# Tuning a nanobody against 6-carboxy-5,6,7,8-tetrahydropterin synthase

The target is 6-carboxy-5,6,7,8-tetrahydropterin synthase from Myxococcota.

Target sequence: MARAVFTVSEEVRFCYGHRLLDYVGRCARIHGHNARVELVLGAETLDRRGFVMDFGDLEEVARRFIDDTLDHRLLLRRDDPVIPSLTAAGEVFVALDENPTAEFLARFIFEALTARAIPLKAVRFWETETSVATYEP

Starting nanobody, numbered sequentially along the chain: DVQLVESGGGVVQPGGSLRLSCVASGYPFYLLDMGWYRQAPGKEREKVAHIDMFLRISYADSAKGRFTISRDESKNTVYLQMNSLRPEDTAAYYCRADTPINPRSYWGQGTLVTVSS

Predicted starting complex, target first:
């Protein structure tokens, strides 16, 4: 399939906590990451101003989404058995449909932003300085 | 807490149309999963249509082809366009919101739809 000829990228940094269910290893315990997300946009043509998308507009939308959903949040799969205890304690968390892996979070961000008309080509999710998951449908 | 206010119900003849509206407040609308449910007298409440924060849509079999759910982010409103109404569509219609962040479900008070000649 033909893809866009022009690409631009924007980076957002944040932190989150999570754990993975049905997993044997350190990620089965609640822990945190300082994450970096690279948003890759593409278009075959530029708008009247010569843009794929204005970087200021992109930054605003992306930062708002991350701040509203992921930043400084505990991310858990919706069926996590810890949720009743957290709820009883009055704690705030995000419930997600799948294990909150870097792979799932890349897709989560991609799907949410494309629903808001951001012309994303890919999302790259850096869980650490060296570990990245890419979602490019 | 999410507050949901439905409107648009009324009395309509078979074959007619109605558009239901539900205005949501108290939570960022674009993060809400929204749905319409209905309850006819003597029956259990049933799902009619659902639209999630990713704009993925699903319908109950009884609604497919006749009803359309949509959302307007600028008005914090979810709609149910109901066409080709039948007497069996007579029910109280309820708006439902689910918050994925701090997971909870919220219901509106309902709006009555009556389909009769």
């Amino acid at each position: 399939m033909a893809r866009a000829v022009f690409t631009v990228s924007e980076e957002v940094r944040f932190c989150y906590g999570h754990r993975l269910l049905d997993y044997v290893g350190r990620c089965a315990r609640i822990h945190g990451h300082n994450a970096r997300v690279e948003l890759v946009l593409g278009a075959e043509t530029l708008d009247r101003r010569g843009f794929v998308m204005d970087f200021g507009d992109l930054e605003e939308v992306a930062r708002r989404f991350i701040d509203d959903t992921l930043d400084h949040r505990l991310l858990l799969r919706r069926d996590d058995p810890v949720i009743p205890s957290l709820t009883a304690a009055g704690e705030v968390f995000v419930a997600l449909d799948e294990n909150p892996t870097a792979e799932f979070l890349a897709r989560f961000i991609f799907e949410a932003l494309t629903a808001r008309a951001i012309p994303l080509k890919a999302v790259r999710f850096w869980e650490t300085e060296t570990s990245v998951a890419t979602y490019e449908p | 807490d999410v507050q949901l206010v439905e409107s648009g119900g009324g009395v309509v003849q078979p074959g007619g149309s109605l558009r239901l509206s539900c205005v949501a407040s108290g939570y960022p609308f674009y993060l809400l999963d929204m749905g319409w449910y209905r309850q006819a007298p003597g029956k259990e409440r049933e799902k009619v249509a659902h639209i999630d924060m990713f704009l993925r849509i699903s319908y109950a079999d009884s609604a497919k082809g006749r009803f359309t759910i949509s959302r307007d982010e600028s008005k914090n409103t979810v709609y149910l366009q109901m066409n080709s109404l039948r007497p069996e569509d007579t029910a109280a219609y309820y708006c439902r919101a689910d918050t994925p962040i701090n997971p909870r479900s919220y219901w509106g008070q309902g709006t009555l739809v009556t389909v009769s000649s």

Every structure and outcome here was computed, and none was measured.

## 1. Y30R

Y30R, in CDR1, gave a poorer predicted binder. The original tyrosine lay against the target's Arg64, Asp68 and Arg116 and hydrogen-bonded to Asp68. Arginine formed a salt bridge with Asp68, but it also brought positive charge close to Arg64. That repulsion and the loss of the ring may have outweighed the new attraction.

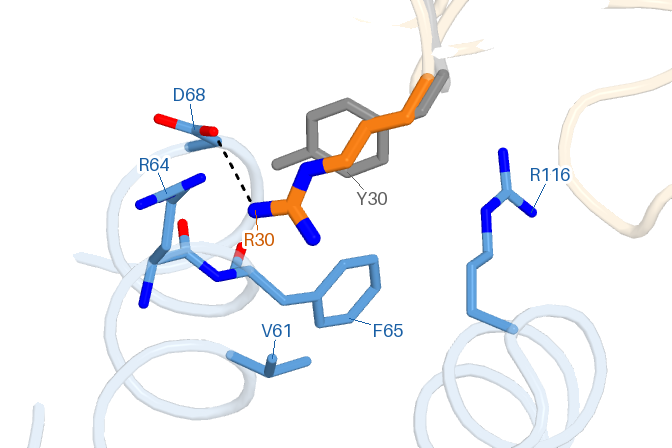
Y30R near target Arg64, Asp68 and Arg116, with the old side chain in gray, the new one in orange and target residues in blue. In every panel, a dashed line is a polar contact in that particular model; the text goes by what most predictions agree on, which may be fewer bonds.

## 2. L31Q+F54Y

Predicted affinity decreased sharply with L31Q+F54Y. In the starting design, Leu31 of CDR1 touched the target's Asp68 and Thr69, while Phe54 of CDR2 rested on its Phe108, Glu111 and Ala112. The variant could not be placed reliably, leaving no new contacts to interpret. Both mutations added polar groups where hydrocarbon had met the target, and either could have been responsible.

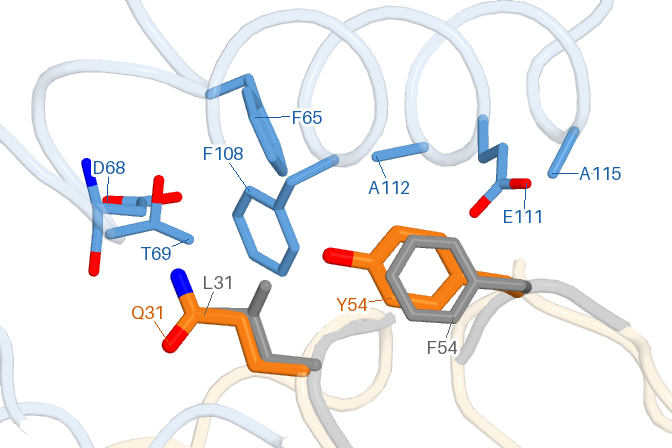
L31Q+F54Y laid onto the earlier pose, near target Asp68, Thr69, Phe108, Glu111 and Ala112.

## 3. Y30F

Y30F ranked far lower than the starting design. Phenylalanine touched the target's Phe65 and Arg116 and kept the backbone hydrogen bond to Arg116. Without a hydroxyl, however, it lost the hydrogen bond to Asp68, and it no longer touched that residue or Arg64. A polar partner for Asp68 appeared to matter, although the arginine variant suggested that this alone was insufficient.

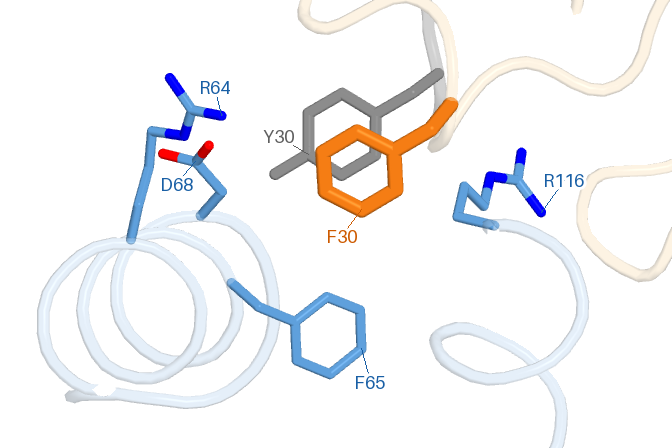
Y30F beside target Arg64, Phe65, Asp68 and Arg116.

## 4. F54S+P100G

The pair F54S+P100G was predicted to impair binding. Of the three target residues under Phe54, serine reached only Glu111. In CDR3, glycine preserved Pro100's backbone hydrogen bond with target Ala95. Lost hydrophobic contact with Phe108 and Ala112 was a plausible cause, but glycine may also have loosened the loop.

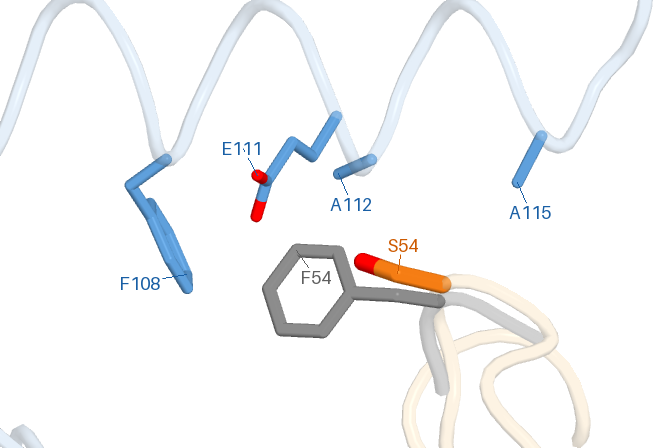
F54S with target Phe108, Glu111 and Ala112.

## 5. I101E

With the CDR3 mutation I101E, predicted affinity increased. Isoleucine had touched the target's Thr69 and Val94. Glutamate made a salt bridge with target Arg73 while lying against Val92 and Val94. It probably suited this spot because its carbon stem could meet the valines while its charged tip reached the arginine. This variant became the working design.

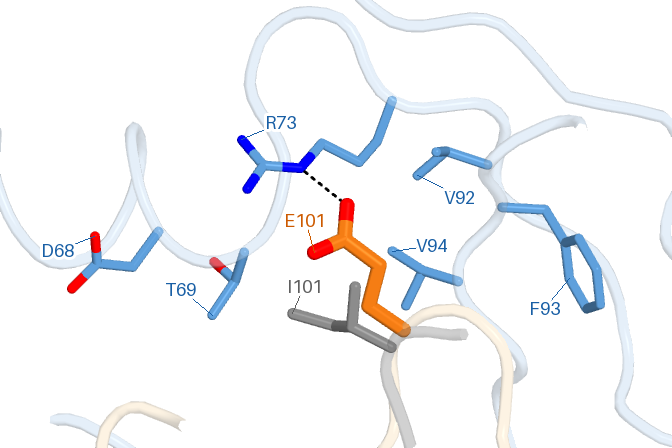
I101E among target Thr69, Arg73, Val92 and Val94.

## 6. M53F

M53F, in CDR2, left predicted binding about the same. Methionine had touched target Phe108; the ring also reached Phe65, Ala112 and Arg116, and the backbone hydrogen bond to Arg116 survived. Meanwhile, the binder's Leu31 lost contact with Thr69. The contacts did not clearly explain why the broader footprint brought no gain, and methionine stayed.

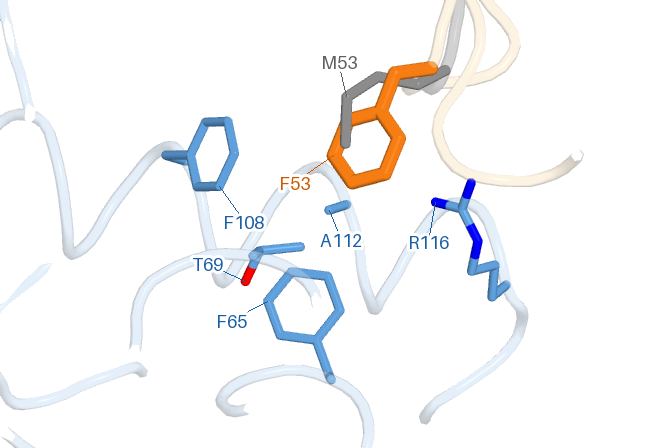
M53F beside target Phe65, Phe108, Ala112 and Arg116.

## 7. P103L

The variant carrying P103L in CDR3 was a better predicted binder. Proline had rested on the target's Phe93 and Ala95. Leucine kept both and extended to Arg78 and Ile83, although the binder's Glu101 slipped away from Val94. The longer aliphatic side chain seemed to cover this largely nonpolar patch more fully. Leu103 joined Glu101 in the working design.

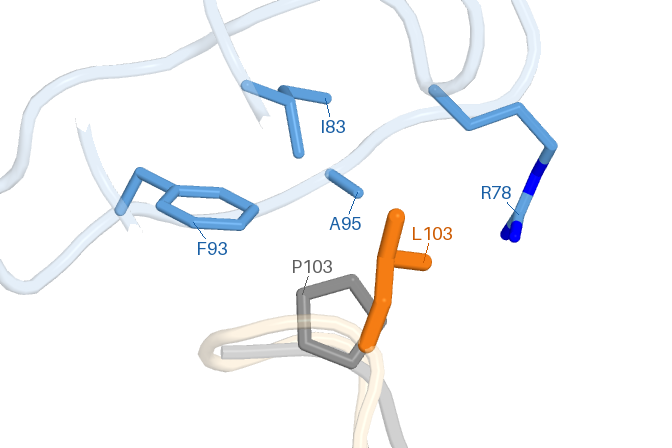
P103L with target Arg78, Ile83, Phe93 and Ala95.

## 8. L103Y

L103Y was expected to hurt binding. Tyrosine still touched the target's Arg78 and Ala95 but gave up Ile83 and Phe93, the two large hydrophobic partners of leucine. A flat ring with a polar tip apparently fitted less well than a branched chain, so leucine remained.

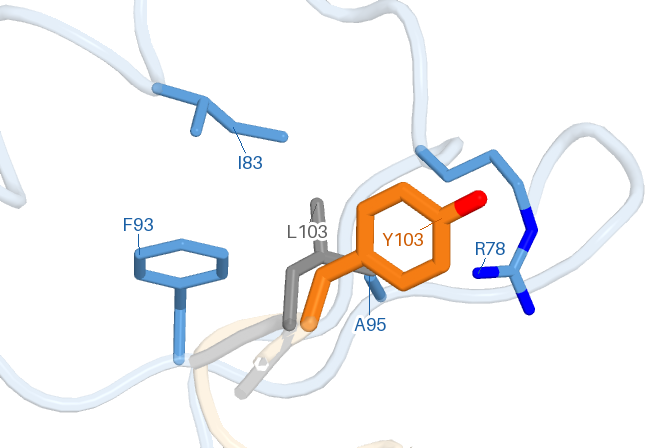
L103Y facing target Arg78, Ile83, Phe93 and Ala95.

## 9. P28V+N102K

P28V+N102K ranked lower than the working design. In CDR1, Pro28 had only grazed target Asp68, and valine met Thr69 instead. In CDR3, Asn102 had hydrogen-bonded to the target backbone at Glu91 and Phe93. Lysine lost those bonds and placed its positive charge near target Arg78.

The binder also shifted on the target, and its Tyr30 lost the hydrogen bonds to Asp68 and Arg116. The lysine offered a likely explanation, but its effect could not be separated from the valine's.

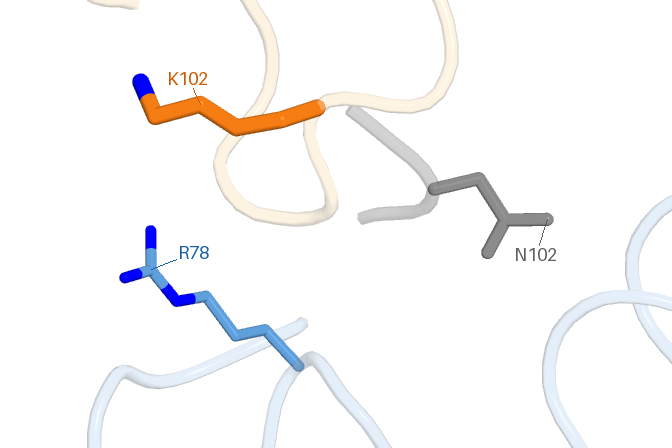
N102K near target Arg78, with the old binder laid onto the new pose.

## 10. Y30R

Tried again with Glu101 and Leu103 in place, Y30R produced a much poorer predicted binder. Tyr30 had been touching the target's Phe65 and Arg116 and hydrogen-bonding to Asp68. With arginine, no dependable pose emerged. The earlier repulsion from Arg64 may have applied again, but the contacts could not show why the penalty was larger.

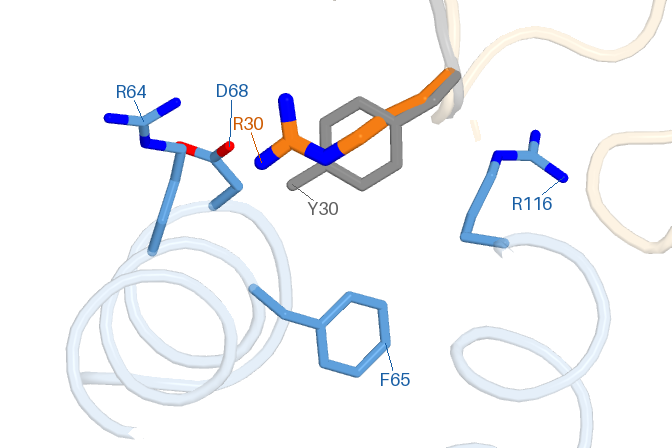
Y30R laid onto the earlier pose, beside target Arg64, Phe65, Asp68 and Arg116.

## 11. F54V

Predicted affinity decreased with F54V. Valine retained the contacts with target Glu111 and Ala112 but fell short of Phe108. This single mutation suggested that hydrophobicity alone was not enough at position 54, and that the phenyl ring's reach along the target helix mattered.

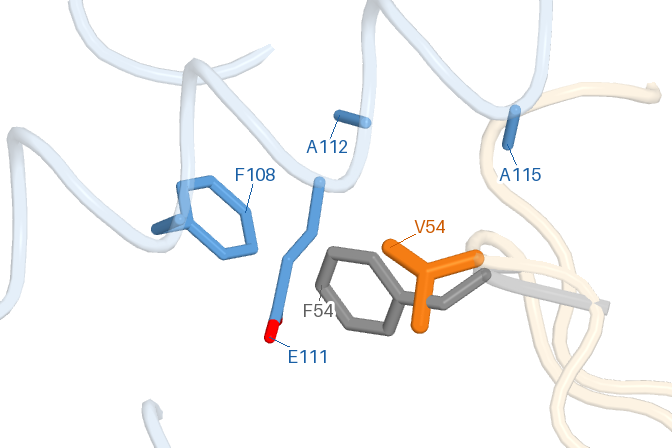
F54V against target Phe108, Glu111 and Ala112.

## 12. F54W+L55E

Together, F54W+L55E were predicted to impair binding severely. Tryptophan touched the target's Phe108 and Glu111 but lost Ala112. Next door in CDR2, Leu55 had rested on target Ala115, whereas glutamate found no lasting partner. The binder's Tyr30 and Met53 both lost their backbone hydrogen bonds to Arg116. An oversized ring, a charge beside a nonpolar spot, or both may have unsettled this region.

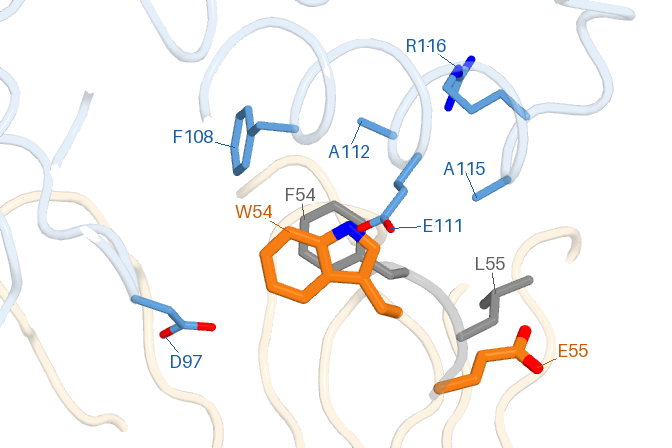
F54W+L55E near target Phe108, Glu111, Ala112, Ala115 and Arg116.

## 13. L31I+P100M

The combination L31I+P100M was expected to help binding. Isoleucine kept Leu31's contacts with the target's Asp68 and Thr69 and added Phe65. Methionine preserved the backbone hydrogen bond to Ala95 and, unlike proline, also reached Thr69, Val94 and Phe108. The binder's Met53 traded Phe108 for Phe65.

Fuller hydrophobic contact between the target's helices and strand probably helped, though neither mutation was tested alone. Both entered the working design.

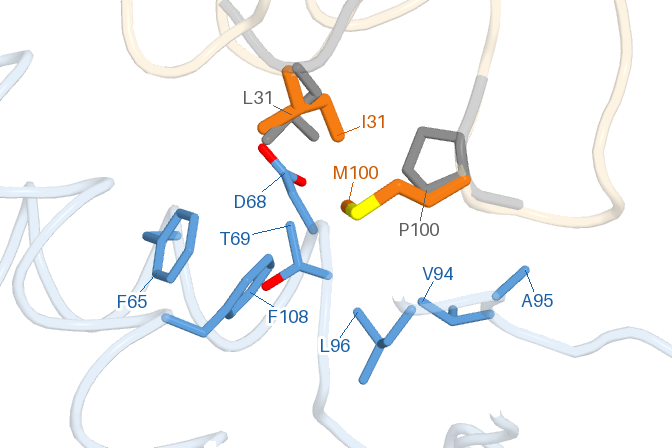
L31I+P100M among target Phe65, Asp68, Thr69, Val94, Ala95 and Phe108.

## 14. P28T

P28T gave a poorer predicted binder. Threonine made firmer contact with target Asp68 than proline had, and elsewhere the binder's Met53 regained Phe108 while its Leu103 lost Ile83. These small exchanges did not clearly account for the result. Proline may have helped by holding CDR1 in shape.

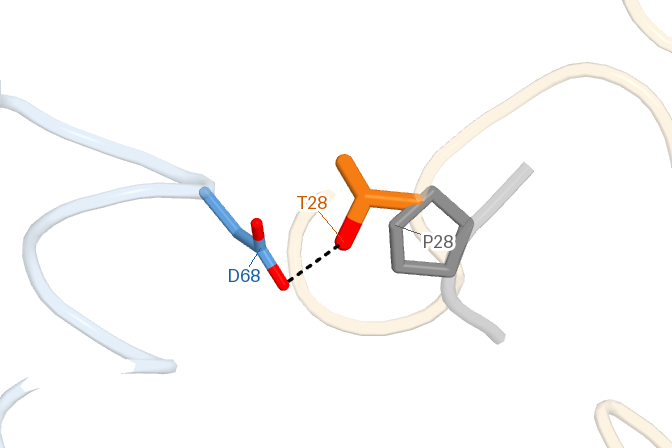
P28T next to target Asp68.

## 15. M53F+E101I

M53F+E101I was predicted to impair binding. Phenylalanine kept Met53's contact with target Phe65 and added Phe108. Isoleucine touched target Arg73 but lost the salt bridge and the Val92 contact, and the binder's Asn102 lost its hydrogen bond to Glu91. Since M53F had earlier been neutral and I101E favorable, removing the glutamate was the likelier cause, though it was not isolated here.

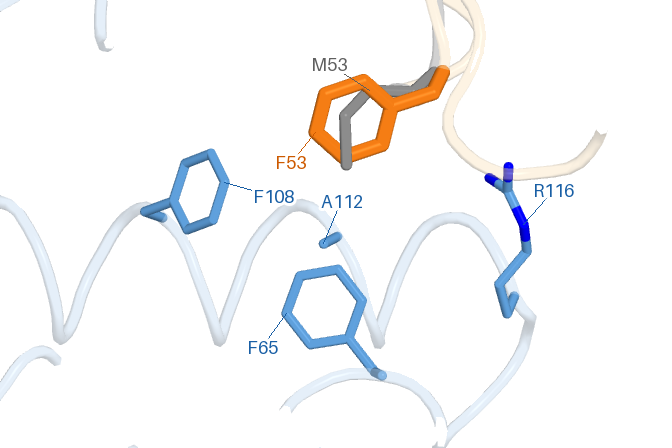
M53F with target Phe65, Phe108, Ala112 and Arg116.

## The final design

The best design was variant 13, carrying L31I+P100M+I101E+P103L. It was a far better predicted binder than the starting nanobody, with a confidently modelled interface.

Final sequence: DVQLVESGGGVVQPGGSLRLSCVASGYPFYILDMGWYRQAPGKEREKVAHIDMFLRISYADSAKGRFTISRDESKNTVYLQMNSLRPEDTAAYYCRADTMENLRSYWGQGTLVTVSS

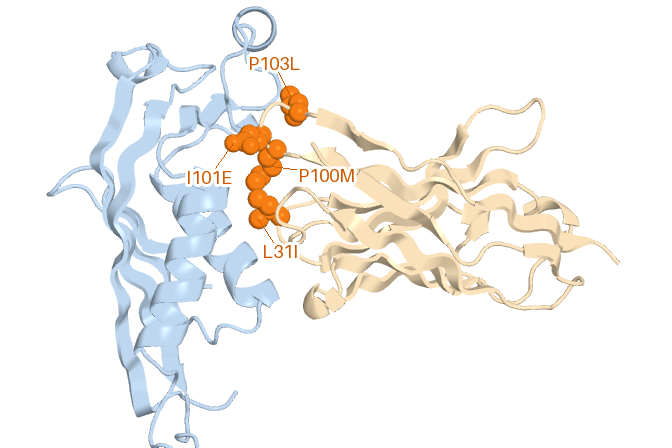
The final complex, with the target in pale blue, the binder in pale orange and side chains that differ from the start as orange spheres.

## What this target wants from a binder

Along the target's helices, the predictions favor tyrosine at binder position 30, whose hydroxyl bonds to Asp68, and phenylalanine at 54, spanning Phe108, Glu111 and Ala112. Ile31 and Met100 are favored as a pair, covering Phe65, Thr69, Val94 and Phe108. Position 53 accepts methionine or phenylalanine, and Leu55 supplies a nonpolar partner for Ala115.

In CDR3, they favor glutamate at 101 opposite target Arg73 and leucine at 103 over Ile83 and Phe93. The best design also retains Asn102's hydrogen bonds to the target backbone, along with backbone bonds to Phe93, Ala95 and Arg116.

The predictions argue against removing the Tyr30 hydroxyl, shrinking Phe54, putting tyrosine at 103 or replacing Pro28 with threonine. They also disfavor positive charge at position 30, near the target's Arg64, and more tentatively at 102, near its Arg78.